# A helical minibinder against an IclR family regulator

A tryptophan, with its broad indole ring, is the landmark of this site on an IclR family transcriptional regulator from Nesterenkonia. It sits on a helix, with strands and a loop to one side and a helical stretch of hydrophobic and basic residues to the other. The binder is a helical miniprotein of 68 residues. All structures and binding effects here are computed estimates, and none has been tested by experiment.

Target sequence: MANSPTGESLLDRLDRILDAFSAAESLLTAAEIARRTGLPSATAHRLCTAMADRGWLESLPGGYMVGTRLWEMTNRSASTMKLAIRARPYLSDVHAVVGHHVQLGVIDADEVLFIDRLSGRGAPEIHGGVAGRLPLHLSATGMVLLAHAPDDFRDSYRDRCSGALPGQGAPVAEERLEVIRRRGFCAQTGAIESGVTGVAVPIRKRGEGVVAALGVVTDDPDAASRPGPWAQTLLVAARGIQRETRVDRSSH

Starting binder: SSSREAAKKQFIKFLKIQLIMVKYLKEKNIEKYKEAKRYFKKDFDFFKEKFGGDSDEVKELEKIFKEL

Modelled complex:
């Protein structure tokens, strides 16, 4: 449901509660939260309790503050957003050259999360919904991420994958993943839609290994038969992105 | 435009949460405090580089951070 409610949603109320906190005023009672947000007192108490139970807030003597779980989620989101911002000009460069869908993905549990996308005119429909998520094995971008994931994750994913939705349960052979690691790219045709090819390359960050993958999705049969030149275009852009993330700021 | 402004607003929320946690950890866990402070500084410097440092909100974050 497209949510433009006539009234305030639960998520809107949670957002207002979080906005009541600042570094200057970091410990608030539920009563203070109610006053600052305009929420009924009973609603503020109930939501603060629920948020504390989930680690989004921490219940302390004298009130609530932002919880460590929320802080950790924020750090991951900030890191992802920095990558997307740094990568955007390079995605634009690739899109200007190839003219097809260009996308940037990160691993999130058993899925690739597409954190940026540029659409191509006349290109095939992109799947994965508004947020842009797919099982790792159904995207060339996801396959690159999977190929560079830890050994125990790959083994576990293979087991979980066998029980997935139709067309998604095929085992991902270690030999296939080794080829991706050796070649430095994945080319995958027909995983979701016949005649549609993904080509993707890894993005590495010093000290962290592969942190993202950059990909193209196209119905151009050249990508299926001759993916190398497509991969080289992506590799040039990936190296640019990696240079942006390697700038070491002194911790003076 | 609208997408850039939305990203800017979301990133500022991240910075506020990070700074709140820096303040909390200073009194609770010195090793995590040092880590949180480093994360905030890196992300705040990035924000100022990409979106500018001239708003009252950014100046307030700067002031608070310098006291931590």
């Amino acid at each position: 449901m497209a949510n433009s409610p006539t009234g305030e949603s639960l998520l809107d109320r949670l957002d207002r509660i979080l906005d009541a906190f600042s570094a200057a005023e970091s410990l608030l009672t539920a009563a203070e939260i109610a006053r600052r947000t305009g929420l009924p007192s009973a609603t503020a108490h109930r939501l603060c309790t629920a948020m504390a139970d989930r680690g989004w807030l921490e219940s302390l003597p004298g009130g609530y503050m932002v919880g460590t779980r929320l802080w950790e989620m924020t750090n991951r989101s900030a890191s992802t957003m920095k990558l997307a911002i740094r990568a955007r000009p390079y995605l634009s460069d690739v899109h200007a050259v190839v003219g097809h869908h260009v996308q940037l993905g990160v691993i999130d549990a058993d899925e690739v999360l597409f954190i940026d996308r540029l659409s191509g005119r006349g290109a095939p429909e992109i799947h994965g919904g508004v947020a842009g998520r797919l099982p790792l094995h159904l995207s060339a971008t996801g396959m690159v991420l999977l190929a560079h994931a830890p050994d125990d994750f790959r083994d576990s994913y293979r087991d979980r994958c066998s029980g997935a939705l139709p067309g998604q349960g095929a085992p991902v052979a270690e030999e296939r993943l080794e080829v991706i690691r050796r070649r430095g790219f994945c080319a995958q045709t027909g995983a979701i839609e016949s005649g549609v090819t993904g080509v993707a390359v890894p993005i590495r960050k010093r000290g962290e290994g592969v942190v993202a993958a950059l990909g193209v999705v196209t119905d151009d049969p050249d990508a299926a038969s001759r993916p190398g030149p497509w991969a080289q275009t992506l590799l040039v852009a990936a190296r640019g992105i990696q240079r942006e993330t390697r700038v070491d700021r002194s911790s003076h | 435009s609208s997408s850039r402004e939305a990203a800017k607003k979301q990133f500022i929320k991240f910075l506020k949460i990070q700074l709140i946690m820096v303040k909390y950890l200073k009194e609770k866990n010195i090793e995590k405090y040092k880590e949180a402070k480093r994360y905030f500084k890196k992300d705040f410097d990035f924000f100022k580089e990409k979106f500018g440092g001239d708003s009252d909100e950014v100046k307030e974050l700067e002031k608070i951070f310098k006291e931590l």

The binder's first helix runs across the site, from target Met81 past the tryptophan, Trp71, to Met65. Its second helix meets Trp71, Lys82 and Ile85. Each trial makes substitutions in the incumbent, the best design so far, and is compared with it.

## The target's loop and Met81 patch

Trial 1. What happens to predicted affinity when I20E and F51N are introduced into the binder?

Result: Predicted affinity falls. In the incumbent, Ile20 of the first helix nestles against target Phe21, Ser22, Ala23 and Val66, while Phe51 of the second rests on target Ile85. The variant cannot be placed reliably. Both substitutions put polar groups against largely nonpolar surfaces, where shedding water is costly, so either could be responsible.

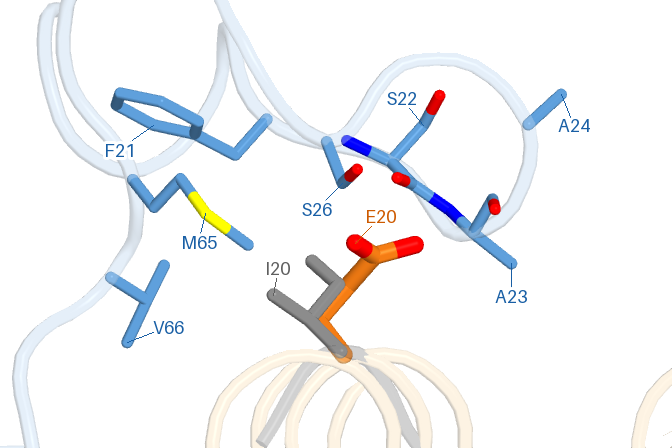
I20E beside target Phe21, Ser22, Ala23 and Val66, with the old side chain gray, the new one orange and target residues blue. Each close-up shows one of several predicted models, with close polar atoms joined by dashes; the text goes by what most predictions agree on, which may be fewer bonds.

Trial 2. Is binding predicted to be lost with Q10M, M21A and D43N?

Result: No, it is predicted to stay about level. Binder Gln10 lies against target Met81, binder Met21 covers target Val66, Thr68 and Trp71, and binder Asp43 forms a salt bridge with target Lys82. Alanine gives up reach and asparagine gives up charge, while methionine might suit Met81. With no dependable pose for the variant, any such trade is conjecture. The starting design remains the incumbent.

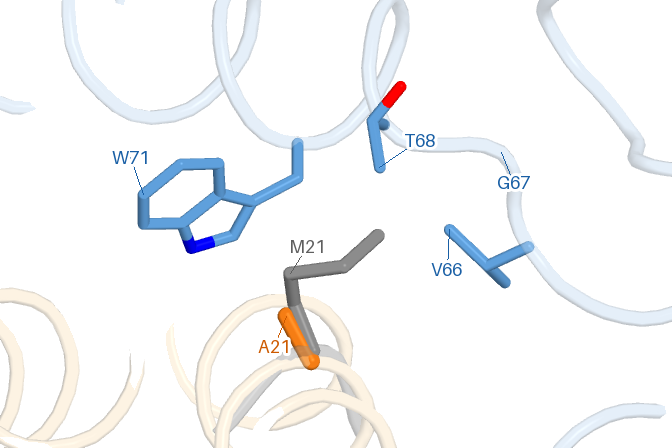
M21A with target Val66, Gly67, Thr68 and Trp71.

Trial 3. How do A7V and L25I rate as modifications to predicted binding?

Result: Harmful, most likely. Ala7 and Leu25, both in the binder's first helix, only graze target Met81 and Trp71, respectively, and the variant's position is uncertain. Those faint contacts explain little. Valine and isoleucine branch close to the backbone and favor helices less than the residues they replace, which may contribute.

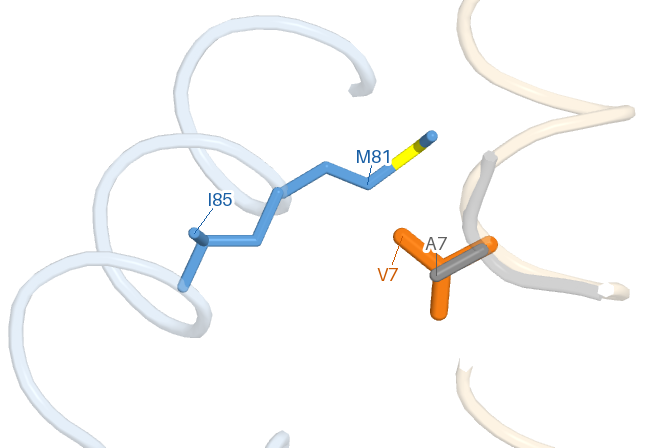
A7V with target Met81 and Ile85.

## The target's strands and helical face

Trial 4. What happens to predicted affinity when Y24K and D45T are introduced?

Result: Predicted affinity rises sharply. Binder Tyr24 lay against Leu60 and Met65 on the target's strands. Lys24 keeps the Met65 contact, forms a salt bridge with target Glu58 and hydrogen bonds to the backbone of Val66. Lysine seems well suited here, with a hydrocarbon stem for the methionine and a charged tip for the polar partners.

Binder position 45 has no lasting target contact as either residue, so Y24K is the likelier cause, though it is not tested alone. Elsewhere, binder Lys13 gains a salt bridge to target Asp19, and binder Tyr39 settles against target Asn75. Both substitutions are carried forward in the new incumbent.

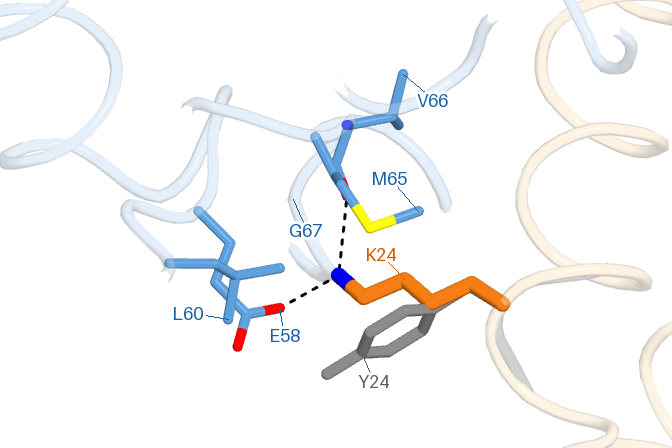
Y24K with target Glu58, Leu60, Met65 and Val66.

Trial 5. Is binding predicted to be lost with F11Y, M21V and Y39L?

Result: Yes, predicted binding declines steeply. In the incumbent, Phe11 fits against target Ala78, Met81 and Lys82, Met21 spans target Val66 and Trp71, and Tyr39 meets target Asn75. The variant has no trustworthy pose. An added hydroxyl might crowd the first patch, and shorter side chains might fall short of the others, but the effects cannot be separated.

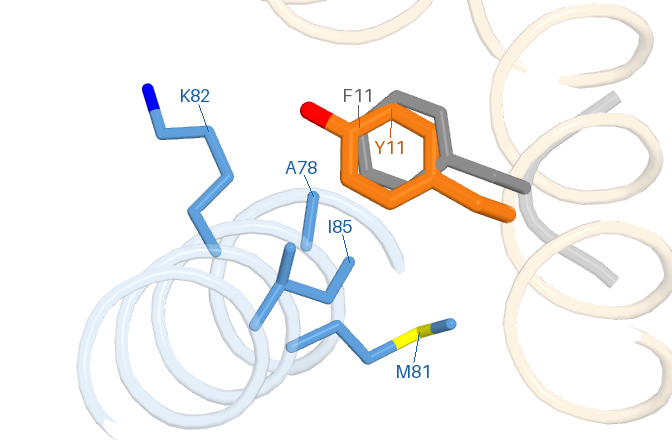
F11Y with target Ala78, Met81, Lys82 and Ile85.

Trial 6. How do F11L, A36L and F46L rate for predicted binding?

Result: Very harmful, most likely. Binder Phe11 and Phe46 flank target Lys82, with Phe46 also reaching Ile85 and Arg86, and the small binder Ala36 sits against target Trp71. Modeling leaves the variant's placement unresolved. Leucine preserves hydrophobic character but changes shape, plausibly offering too little surface in place of the rings and too much bulk in place of alanine.

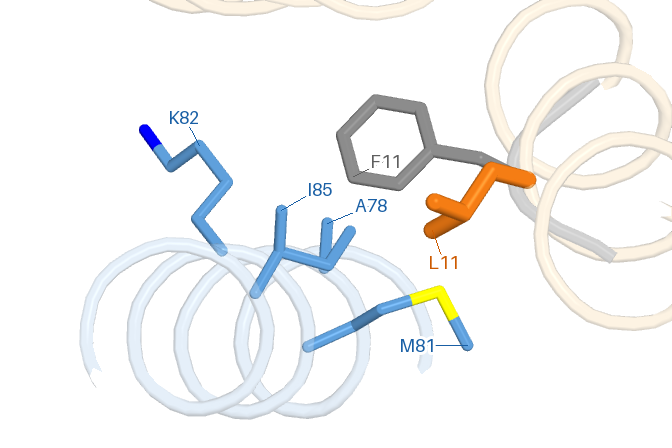
F11L, laid onto the incumbent's pose, with target Ala78, Met81, Lys82 and Ile85.

Trial 7. What happens to predicted affinity with K28Q and F51Y?

Result: Predicted affinity falls a long way. Binder Lys28 forms a second salt bridge to target Glu58 in the incumbent, whereas neutral Gln28 finds no regular partner. Binder Tyr51 only brushes target Ile85, on which phenylalanine rested. A charge pair and a hydrophobic contact weaken together at opposite ends of the site, and either may matter.

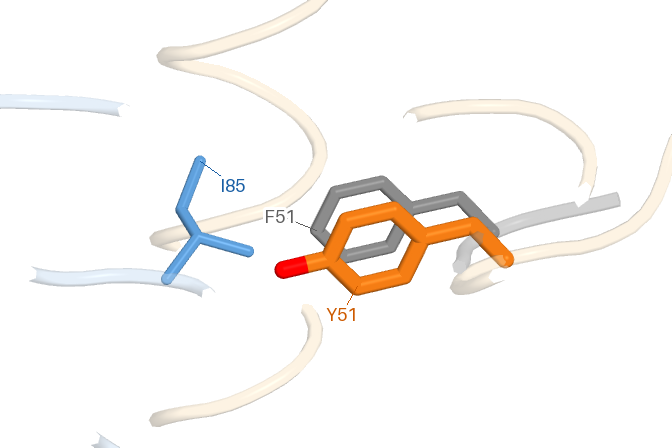
F51Y with target Ile85.

## Around target Trp71 and Lys82

Trial 8. Is binding predicted to be lost with Q18M and Y39F?

Result: Yes, predicted binding declines markedly. Binder Gln18 hydrogen bonds to target Asn75, and binder Tyr39 lies against the same residue. Met18 instead leans on target Trp71 and Thr74, Phe39 shifts to Trp71, and binder Leu25 loses its contact with that ring. Asn75 loses both partners, suggesting that extra hydrophobic contact is a poor exchange for satisfying its amide.

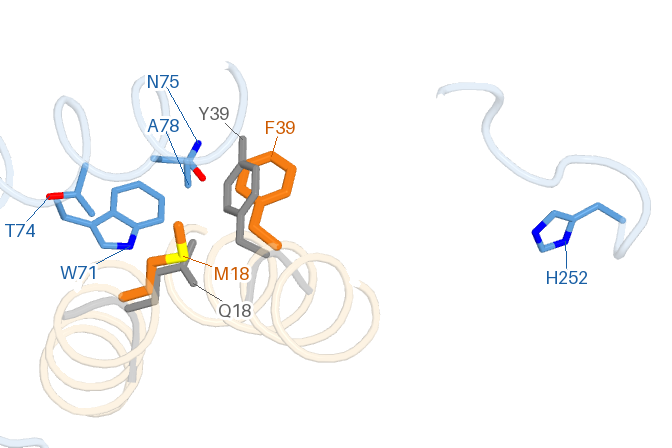
Q18M and Y39F with target Trp71, Thr74, Asn75 and Ala78.

Trial 9. How do Q10M, L25F and I64T rate for predicted binding?

Result: Beneficial, most likely. Binder Met10 keeps glutamine's contact with target Met81, now with a nonpolar side chain. Binder Phe25 keeps leucine's contact with target Trp71, offering an aromatic ring to the indole. Thr64, in the binder's third helix, scarcely reaches target Ala23, which isoleucine touched.

Binder Leu19 and Ile20 also leave Ala23, while binder Lys23 settles against it and binder Glu35 joins the residues around Trp71. Better matching at Met81 or Trp71 could explain the gain, but no substitution is isolated. All three pass into the new incumbent.

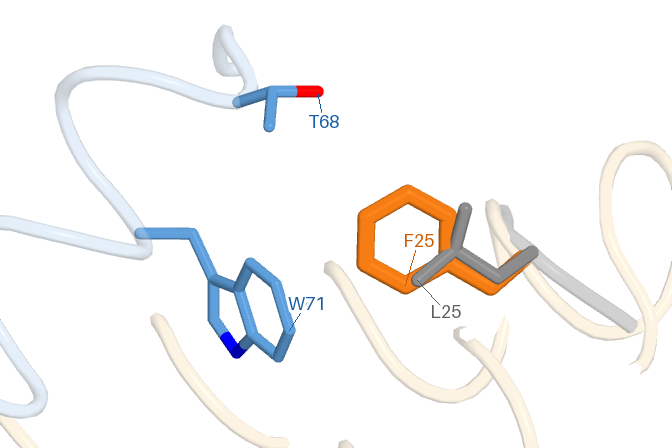
L25F with target Thr68 and Trp71.

Trial 10. What happens to predicted affinity with F11Y, Y39F and F46V?

Result: Predicted affinity falls heavily. The incumbent's Phe11 and Phe46 cover the target helix from Ala78 to Arg86, and its Tyr39 now touches both target Trp71 and Asn75. No convincing pose emerges for the variant. Valine is probably too short to replace a ring lying across Lys82, Ile85 and Arg86, but F11Y and Y39F have each appeared in weaker designs too.

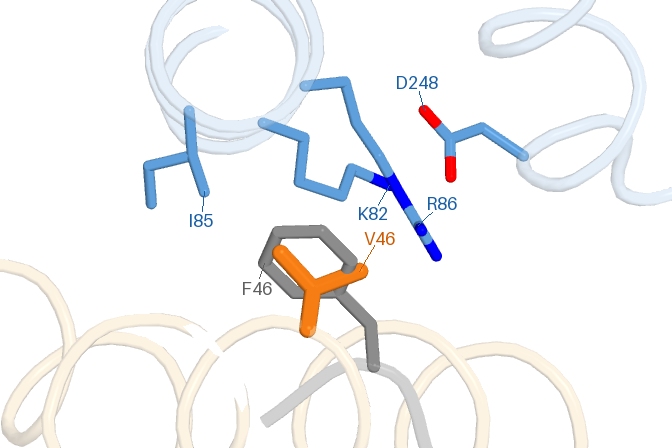
F46V with target Lys82, Ile85, Arg86 and Asp248.

Trial 11. Is binding predicted to be lost with F14L, M21V and K42Q?

Result: Yes, predicted binding declines. Binder Leu14 retains target Thr74, Ser77 and Ala78 but misses Met81, which phenylalanine reached. Binder Val21 keeps target Trp71 but lets go of Val66. Binder Gln42 removes a positive charge near target Lys82, yet also gives up lysine's contact with target Asp248. Binder Phe11 slips off Ala78 as well. Thinner packing may outweigh any relief from charge repulsion.

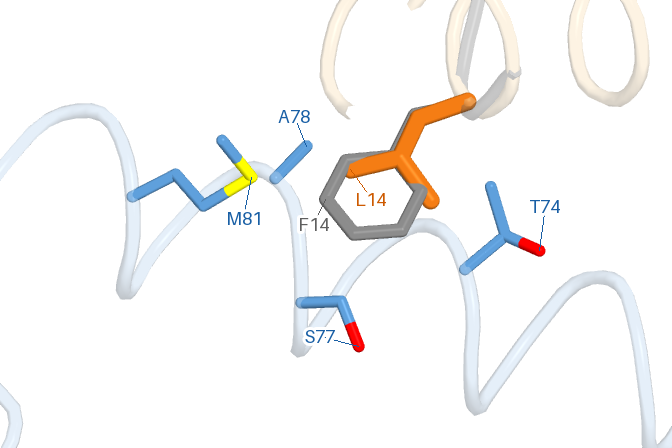
F14L with target Thr74, Ser77, Ala78 and Met81.

Trial 12. How do K23R, A36Q and F51M rate for predicted binding?

Result: Strongly harmful, most likely. Binder Arg23 touches target Ala23 and hydrogen bonds to its backbone, as lysine did, and binder Met51 still rests on target Ile85. Binder Gln36 keeps alanine's contact with target Trp71 and adds a hydrogen bond. These contacts do not explain so large a drop. However, binder Glu35 loses Trp71 and binder Tyr39 loses target Asn75, hinting that a larger residue at position 36 displaces its neighbors.

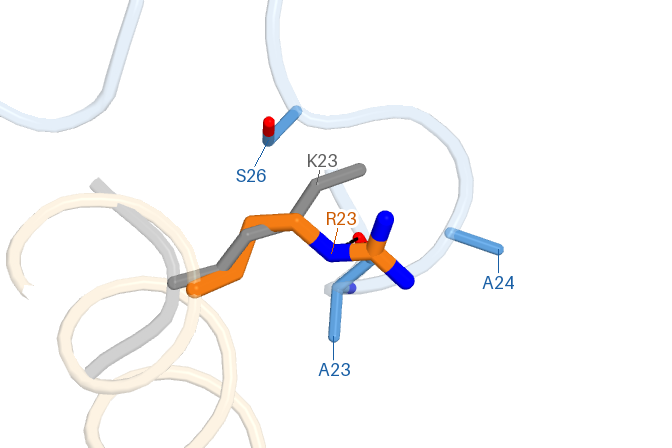
K23R with target Ala23, Ala24 and Ser26.

## The target's Thr74 patch and outer edges

Trial 13. What happens to predicted affinity with F14L and Y39I?

Result: Predicted affinity holds roughly steady. Binder Leu14 again misses target Met81 while keeping Thr74, Ser77 and Ala78. Binder Ile39 retains target Asn75 but loses tyrosine's contact with Trp71. Elsewhere, binder Arg38 gains target His252, and binder Ile17 loses target Leu70. Neither ring appears indispensable, which points toward M21V or K42Q in trial 11, although compensation here is possible. The incumbent stays.

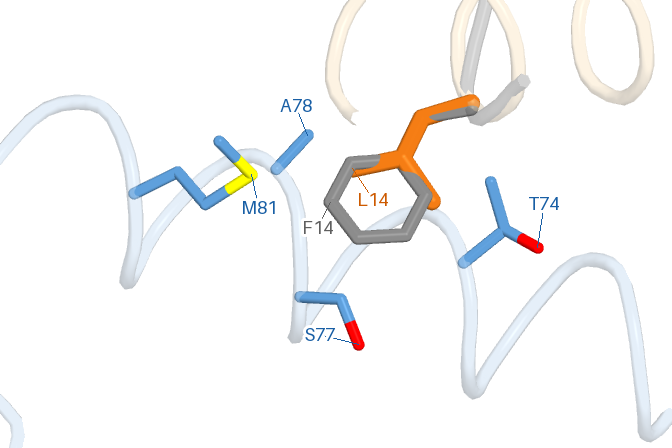
F14L with target Thr74, Ser77, Ala78 and Met81.

Trial 14. Is binding predicted to be lost with A36W and K50W?

Result: Yes, predicted binding declines sharply. In the incumbent's second helix, Ala36 lies against target Trp71 and Lys50 just skims target Ile85. The variant cannot be positioned with confidence. Leucine, glutamine and tryptophan at position 36 have all accompanied large losses, consistent with limited room there, though K50W may contribute.

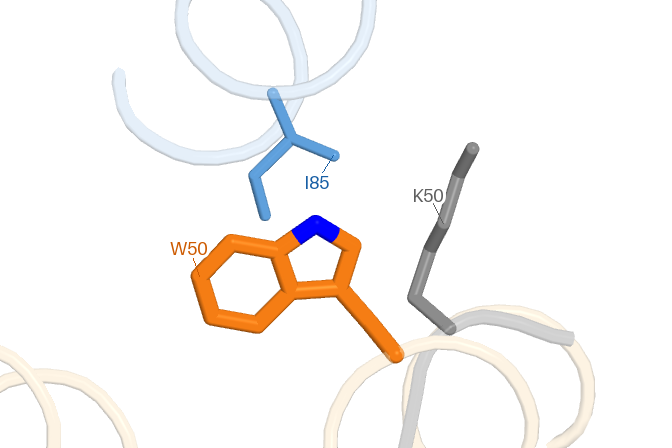
K50W with target Ile85.

Trial 15. How do K13Y, K24A and F51Y rate for predicted binding?

Result: Very harmful, most likely. The incumbent's Lys13 forms salt bridges with target Asp15 and Asp19, its Lys24 engages target Glu58, Met65 and the Val66 backbone, and its Phe51 covers target Ile85. The variant's pose is uncertain, but neither tyrosine nor alanine can form a salt bridge. Losing charge pairing at two acidic patches is a plausible cause, possibly compounded by F51Y.

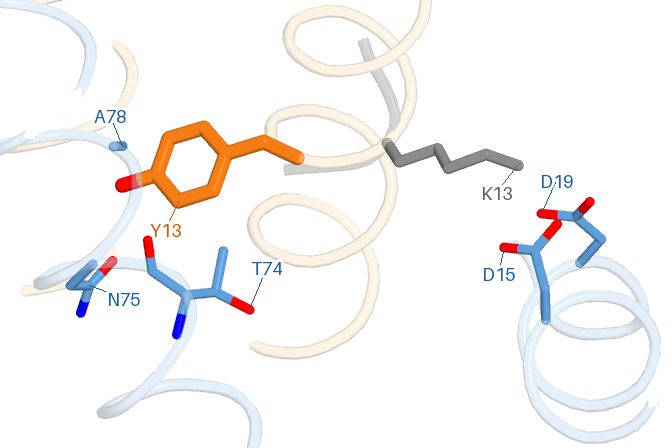
K13Y, laid onto the incumbent's pose, with target Asp15 and Asp19.

## What this target wants from a binder

The best design is the incumbent from trial 9, carrying Q10M, Y24K, L25F, D45T and I64T. Its interface is modeled with confidence, and it is predicted to bind far better than the starting design.

Final binder: SSSREAAKKMFIKFLKIQLIMVKKFKEKNIEKYKEAKRYFKKDFTFFKEKFGGDSDEVKELEKTFKEL

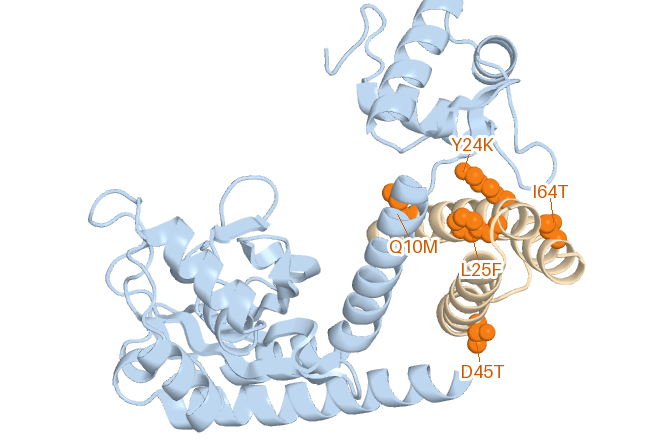
The whole final complex, with the target pale blue, the binder pale orange and the side chains that differ from the start as orange spheres.

The predictions favor positive charge facing the target's acidic patches, with binder Lys24 at Glu58 and Lys13 at Asp15 and Asp19. They favor hydrophobic cover from target Thr74 to Arg86, supplied by binder Met10, Phe11, Phe14, Phe46 and Phe51, with binder Asp43 pairing with Lys82. Target Trp71 appears best served by binder Met21, an aromatic Phe25 and a small Ala36. Binder Ile20 supplies a nonpolar contact at target Phe21 and Val66, and binder Gln18 a hydrogen bond to target Asn75. Leucine at binder position 14 and isoleucine at 39 seem tolerated together.

Because every trial combines substitutions, the cautions are inferences. The predictions argue against enlarging binder Ala36, replacing the phenylalanines at 11, 46 and 51, putting a charge at 20, removing the lysines that face acidic residues, or leaving target Asn75 without a polar partner.